# A helical minibinder against methyl-accepting chemotaxis protein 4

The target was bacterial methyl-accepting chemotaxis protein 4, and the sequence used may represent a single domain.

Target sequence: METAVSLLAAIHARQQKGEMSAEKAKELAAGLLRELRYGKEGYFWADTTEGVNVVLYGRKDTEGRNRLADKDAKGVFYVKEFLARGKTGGYVEYLFTKKGQTAPLPKRSYVLLFKPFGWVVGTGYYR

Starting binder, 73 residues: MEEEEEEEEEEEEEEKEEEIESFLRELEGSFRQFFRQILKAFEEKGMSPSERRRLKEEAMASLREAVRKYLRQ

The two are predicted to dock like this:
Amino acid sequence: METAVSLLAAIHARQQKGEMSAEKAKELAAGLLRELRYGKEGYFWADTTEGVNVVLYGRKDTEGRNRLADKDAKGVFYVKEFLARGKTGGYVEYLFTKKGQTAPLPKRSYVLLFKPFGWVVGTGYYR
Amino acid sequence: MEEEEEEEEEEEEEEKEEEIESFLRELEGSFRQFFRQILKAFEEKGMSPSERRRLKEEAMASLREAVRKYLRQ
């Protein structure tokens, strides 16, 4: 499970060797997550263990906002679920809107905590 | 004097490129392992082996682009 966030681990290892500060390591990690894409609409996001958004594709204005109280159209507090299921790695099913759209669609995401940064990182697909 | 400054700039750019490519190789290895685990989890939802390979290639290309964007500045 801990190898599942190996990208962040590689950056953190350079931080531990003194090759960059903790602040720079987090900035680089967030920047890389923000740019990563796969498939038609695949992307990565991260929230702190307190529920504060670090990065979310298409929603730059949400960075820094606490998302714990966010819920989908069916009342699911999906960020709370990310934090809970992410402790050991897991899936969350919820409704979410695609970039540039207003209709909430079913989404299934895998989430996992990277302890050294205190970030729960996620990625998913629309069903 | 101008030639020395141009030569020093070329050497600094070459060293920066080498450092970026070295770090990129390190990140690629780590990310490939991470993303393979994610794609394996998607396999339980019916994703074909060829689609998994395509997504991996797209994600790796995206990582290379992002690394060069953030480290070449």

The site spanned the target's helices (including Leu7, Arg14, Leu28 and Leu32), strands (Phe44, Tyr91, Tyr110 and Tyr125) and a loop from Leu36 to Gly39. The binder met it with two helices. No binder was made or assayed; all structures and binding effects were predicted.

Each candidate introduced swaps into the incumbent, the best design so far. Its swaps were carried forward only if it became the new incumbent.

## The hydrophobic centre and the strands

Candidate 1 swapped binder Leu63 to Ala in helix 2, where the leucine had rested on target Leu36. The predicted verdict was strongly detrimental. No reliable bound arrangement emerged, and a plausible reason is that alanine's methyl group was too short to fill the leucine's place.

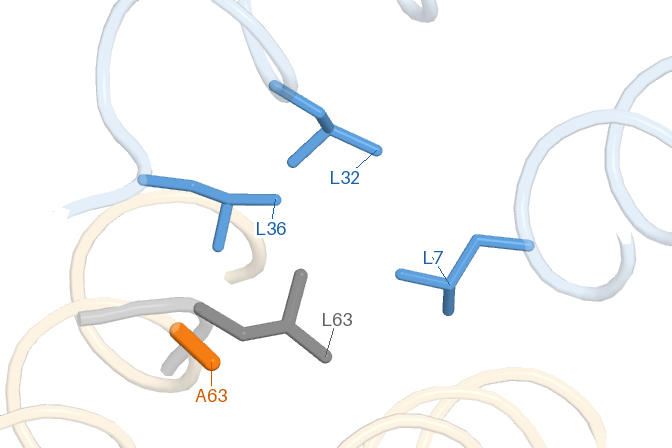
Binder Leu63 to Ala, with the old side chain gray, the new one orange, and target Leu7, Leu32 and Leu36 blue. Here and below, any dashes link polar atoms that lie close in one sampled model; the description keeps to bonds found in a majority of the models.

Candidate 2 combined Phe34 to Trp in helix 1 with Leu55 to Lys in helix 2. The phenylalanine had touched target Ala4, Val5 and Phe44, and the leucine target Tyr38. The pair boosted predicted affinity and was carried forward. Both positions kept their partners, while Trp34 also reached target Leu7 and Val121 and hydrogen-bonded to the Ala4 backbone. The larger ring, with its NH donor, probably suited this patch, although neither swap was tried alone.

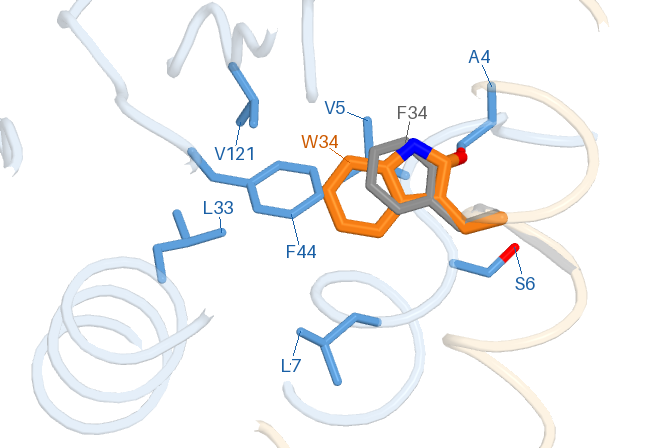
Binder Phe34 to Trp among target Ala4, Val5, Leu7, Phe44 and Val121.

Candidate 3 changed Phe42 to Tyr in helix 1, where the ring had lain on target Thr123, Gly124 and Tyr125. Predicted affinity was flagged as down. The tyrosine touched target Tyr91 and Tyr125 and hydrogen-bonded to the Thr123 backbone, but left Gly124. Accommodating the hydroxyl may have cost more in packing than the bond repaid.

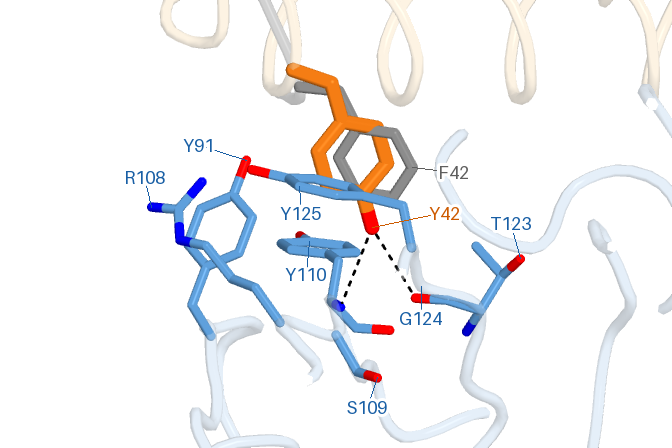
Binder Phe42 to Tyr beside target Tyr91, Thr123, Gly124 and Tyr125.

## Along the binder's first helix

Candidate 4 paired Leu27 to Asn with Glu44 to Ile. The leucine had contacted target Leu7, and the glutamate had formed a salt bridge with target Arg108. Modelled binding was far down against the incumbent, and the binder could not be placed with confidence. Losing either the nonpolar contact or the charge pair could have been responsible.

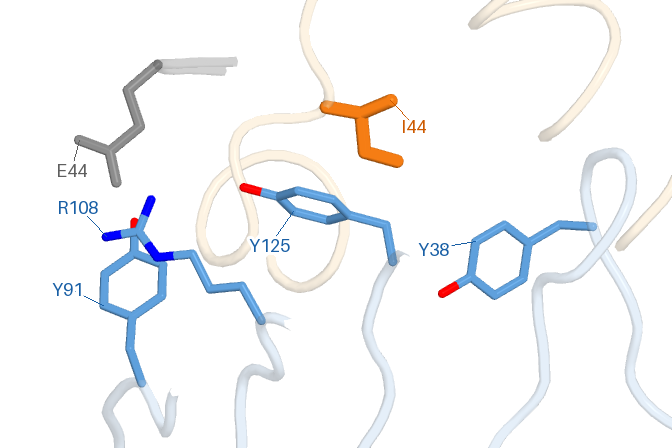
Binder Glu44 to Ile, laid onto the earlier design's pose, near target Tyr91, Arg108 and Tyr125.

Candidate 5 made Phe23 to Tyr and Glu26 to Lys. The phenylalanine had leaned on target Arg14, Met20 and Leu28, while the glutamate had a salt bridge to that arginine. The computed verdict was strongly detrimental, with no dependable model of the complex. Lysine facing arginine suggests repulsion, though the added hydroxyl may also have mattered.

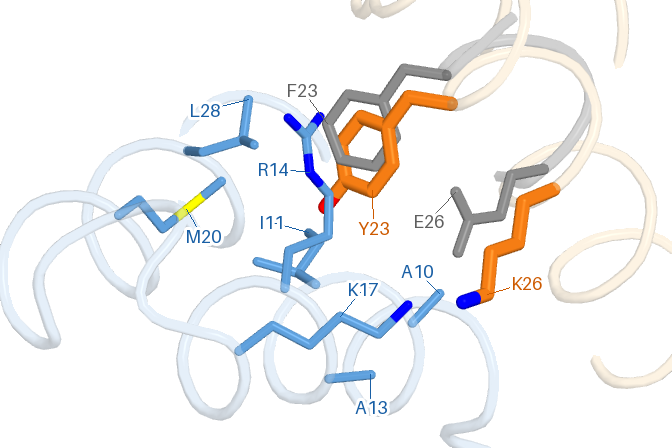
Binder Phe23 to Tyr and Glu26 to Lys near target Arg14, Met20 and Leu28.

Candidate 6 swapped Lys40 to Glu, at a position with no lasting target contact. The swap boosted predicted affinity and was kept. The glutamate made no lasting contact either. Elsewhere, binder Ala41 gained target Tyr110 and binder Leu63 lost target Leu7. These contacts did not explain the gain.

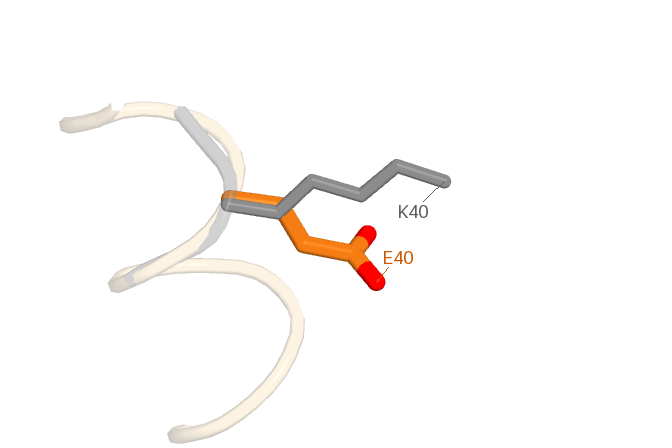
Binder Lys40 to Glu, with no target residue near enough to draw.

## The target's loop and neighbouring aromatic residues

Candidate 7 joined Gln37 to Glu in helix 1 with Lys55 to Ile in helix 2. The glutamine had grazed target Thr3 and Ala4, and the lysine had lain against target Tyr38. Predicted affinity registered as up, making this the incumbent. Glu37 only brushed target Ala4, while Ile55 covered target Tyr38 and Gly39. Binder Ser62 gained a hydrogen bond to the target Glu35 backbone, and binder Leu63 regained target Leu7. The nonpolar isoleucine may have seated helix 2 better on the loop, but its share could not be separated.

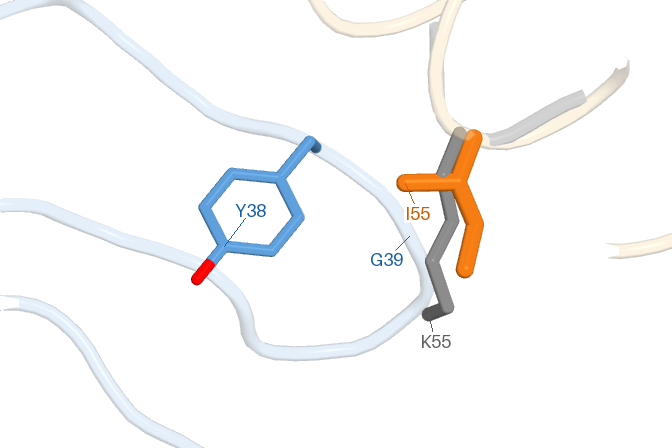
Binder Lys55 to Ile beside target Tyr38 and Gly39.

Candidate 8 changed Lys45 to Leu in helix 1, where the lysine had rested on target Tyr125. Expected binding was about flat against the incumbent, which stayed. Leucine kept that contact, and binder Glu44 gained packing and a hydrogen bond with the same tyrosine. Lysine's hydrocarbon stem probably already supplied what leucine offered.

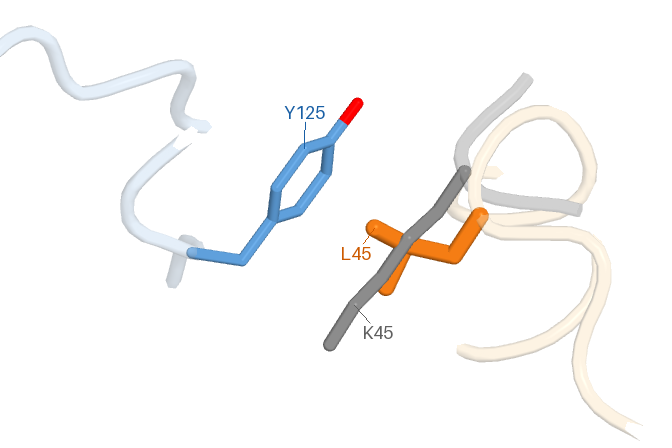
Binder Lys45 to Leu against target Tyr125.

Candidate 9 combined Phe42 to Ala with Ser62 to Gln. The ring had spanned target Tyr38, Thr123, Gly124 and Tyr125. The serine, in helix 2, had nestled against target Leu36 and Arg37 and hydrogen-bonded to the backbones of Glu35 and Arg37. The predicted verdict was strongly detrimental, and no trustworthy placement was found. Alanine may have left a cavity, glutamine may have crowded the loop, or both.

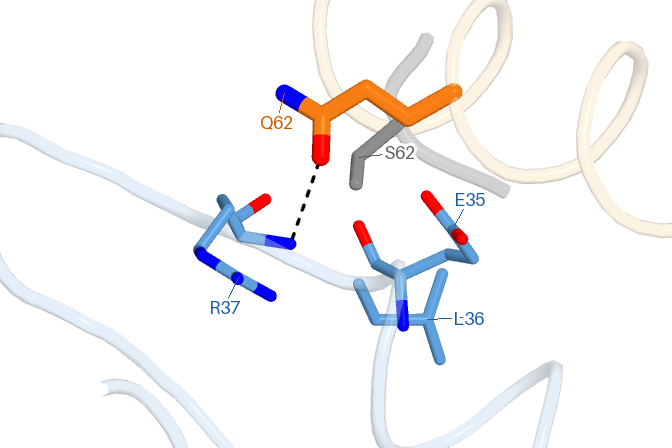
Binder Ser62 to Gln beside target Glu35, Leu36 and Arg37.

Candidate 10 swapped Trp34 to Arg, replacing a ring then surrounded by target Val5, Ser6, Leu7, Leu33, Phe44 and Val121. The swap severely compromised predicted affinity and left the bound geometry uncertain. This largely oily pocket probably could not compensate for burying a charge.

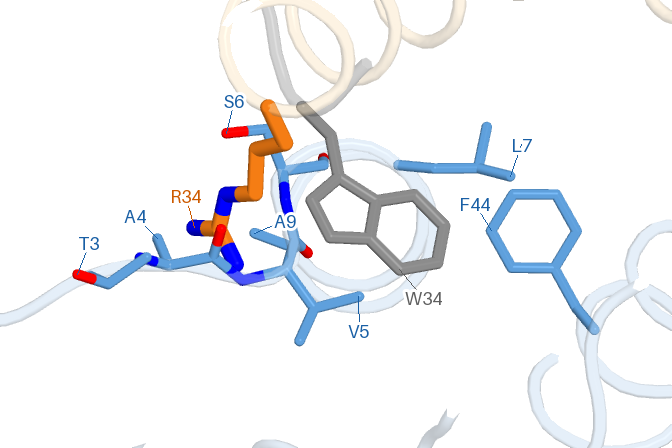
Binder Trp34 to Arg, laid onto the earlier design's pose, near target Val5, Ser6, Leu7 and Phe44.

Candidate 11 made Ala41 to Leu and Ser62 to Ala. The helix 1 alanine had touched target Tyr91 and Tyr110, with a backbone hydrogen bond to Tyr91, and the serine had held the target backbone at Glu35 and Arg37. Computed affinity was flagged as down. Leu41 touched target Tyr91 and Tyr125, Ala62 touched only target Leu36, and those hydrogen bonds vanished. Binder Ala66 also lost target Leu32, while binder Glu37 approached the like-charged target Glu2. Added bulk or the missing hydroxyl could have shifted the fit.

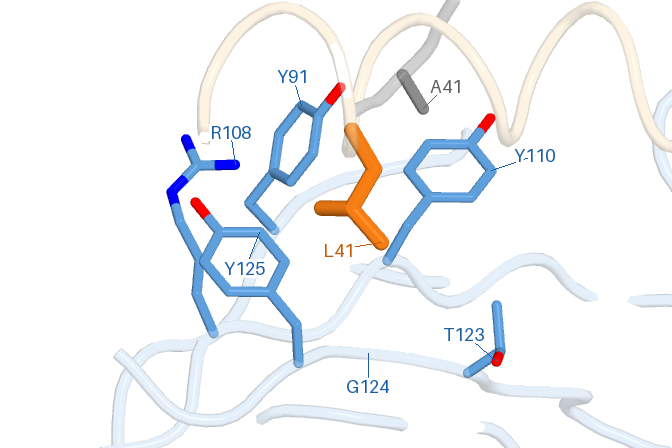
Binder Ala41 to Leu among target Tyr91, Tyr110 and Tyr125.

Candidate 12 paired Gln33 to Asn with Ser62 to Val. The helix 1 glutamine had contacted target Ser6, and the serine had the same backbone bonds as before. Predicted binding was down against the incumbent. Asn33 had no persistent partner, and Val62 kept only target Leu36. Binder Ala41 and Ala66 lost target Tyr110 and Leu32 respectively, despite gains elsewhere. Valine cannot replace serine's hydroxyl, a plausible but unisolated cause.

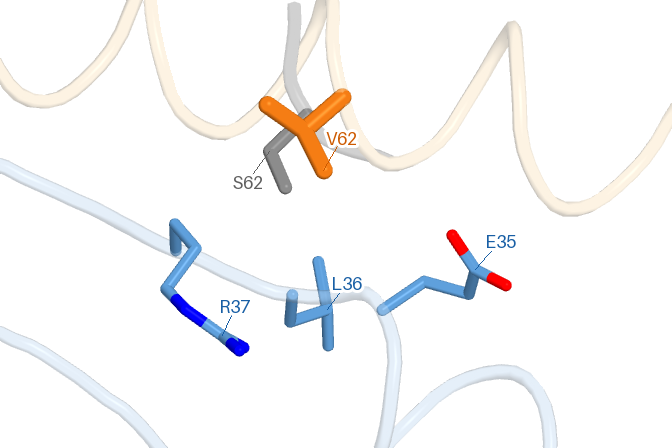
Binder Ser62 to Val beside target Glu35, Leu36 and Arg37.

Candidate 13 changed Gln33 to Thr and Ala41 to Tyr. The glutamine had met target Ser6, and the alanine target Tyr91 and Tyr110. The modelled verdict was detrimental. Thr33 only skimmed target Ser6, and Tyr41 kept both aromatic neighbours but lost the backbone hydrogen bond to target Tyr91. Leucine had lost it too, suggesting that a small residue allowed a closer approach.

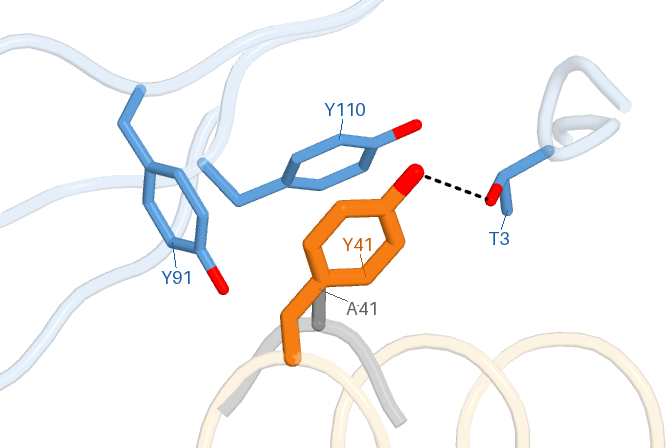
Binder Ala41 to Tyr near target Thr3, Tyr91 and Tyr110.

## The target's helices and their border with the loop

Candidate 14 combined Phe23 to Leu in helix 1 with Glu58 to Asn and Tyr70 to Gln in helix 2. The phenylalanine had touched target Ile11, Arg14, Met20 and Leu28. The glutamate had hydrogen-bonded to the target Gly39 backbone, and the tyrosine had covered target Gly31 and Glu35. Together the swaps boosted predicted affinity and were carried forward.

Leu23 retained target Arg14 and Leu28, Asn58 kept the bond and added target Tyr38, and Gln70 met target Leu28 and Gly31. Binder Leu27 gained target Ala10, though binder Phe31 lost target Phe44 and binder Ser62 lost target Glu35 and Leu36. Smaller side chains may have let the helices settle, but these mixed changes gave no clear explanation.

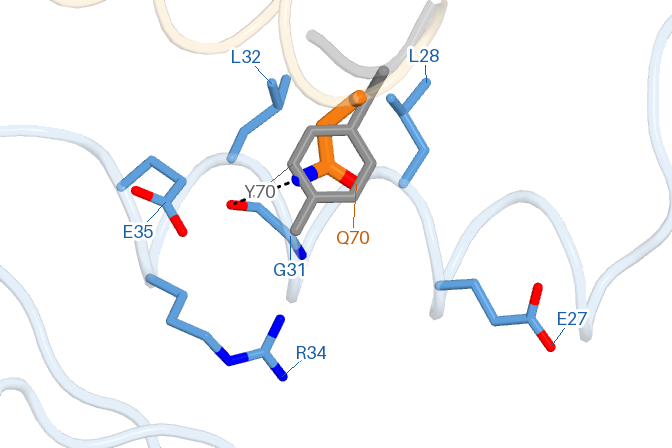
Binder Tyr70 to Gln near target Leu28, Gly31 and Glu35.

Candidate 15 made Ser30 to Pro and Gln33 to Glu in helix 1. The serine had rested on target Ser6, which the glutamine now only grazed. Predicted affinity registered as roughly flat, so the incumbent stayed. Pro30 touched target Ser6 and Ala10, Glu33 remained marginal, and binder Asn58 lost its loop contacts. That loss, or proline's tendency to strain helices, may have offset the added packing.

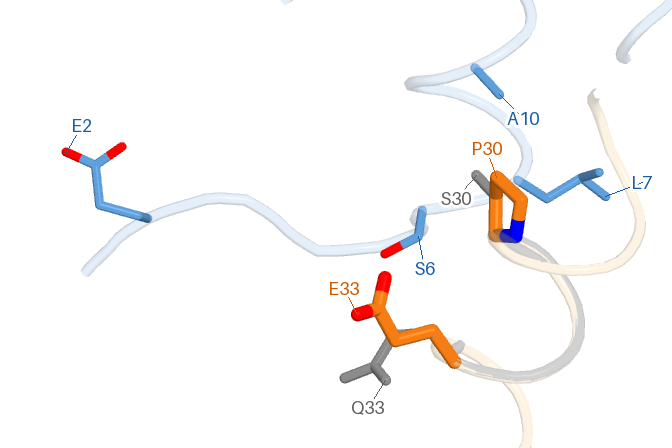
Binder Ser30 to Pro and Gln33 to Glu near target Glu2, Ser6, Leu7 and Ala10.

Candidate 16 paired Phe31 to Trp with Phe42 to Lys, both in helix 1. The first ring had contacted target Leu7 and Leu36, and the second target Tyr38 and Thr123 through Tyr125. Modelled binding was far down against the incumbent. Trp31 touched target Leu36 and Phe44, Lys42 kept only target Tyr125, and binder Leu27 lost target Ala10 and Ile11. Lysine probably covered the strand poorly, and the bulkier tryptophan may also have displaced the helix.

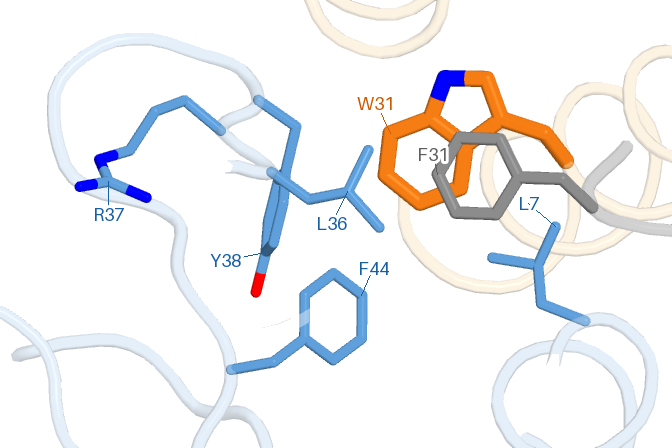
Binder Phe31 to Trp among target Leu7, Leu36, Tyr38 and Phe44.

## The whole interface

Candidate 14 was the best overall, with predicted binding far better than the starting design's. It carried Phe23 to Leu, Phe34 to Trp, Gln37 to Glu, Lys40 to Glu, Leu55 to Ile (by way of Lys), Glu58 to Asn and Tyr70 to Gln.

Final binder: MEEEEEEEEEEEEEEKEEEIESLLRELEGSFRQWFREILEAFEEKGMSPSERRRIKENAMASLREAVRKQLRQ

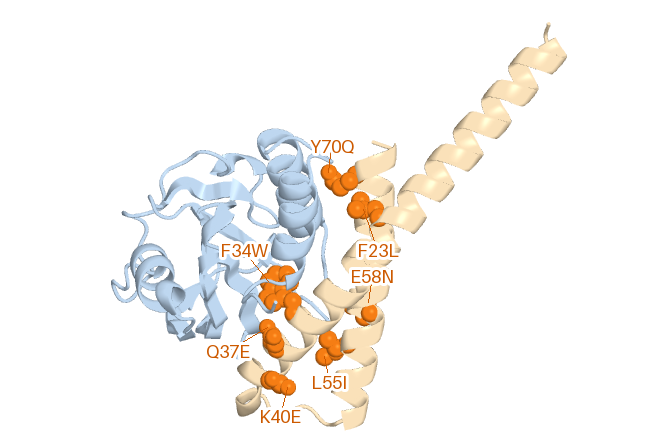
The final complex, with the target pale blue, the binder pale orange and side chains that differ from the start as orange spheres.

The predictions favoured a hydrophobic binder face: Trp34 in the pocket by target Leu7 and Phe44, Phe42 across target Thr123 to Tyr125, and Leu63 on target Leu36. Single swaps argued against a positive charge at 34, a ring hydroxyl at 42 and truncation at 63. Binder Leu27, Phe31, Phe35, Ile38 and Ile55 extended this face.

Around it, the predictions favoured a small Ala41 by target Tyr91, a hydrogen-bonding Ser62 against the loop, and acidic Glu26 and Glu44 facing target Arg14 and Arg108. These preferences rested on combined swaps and were less certain, but they advised against enlarging position 41, removing the hydroxyl at 62 or breaking those salt bridges.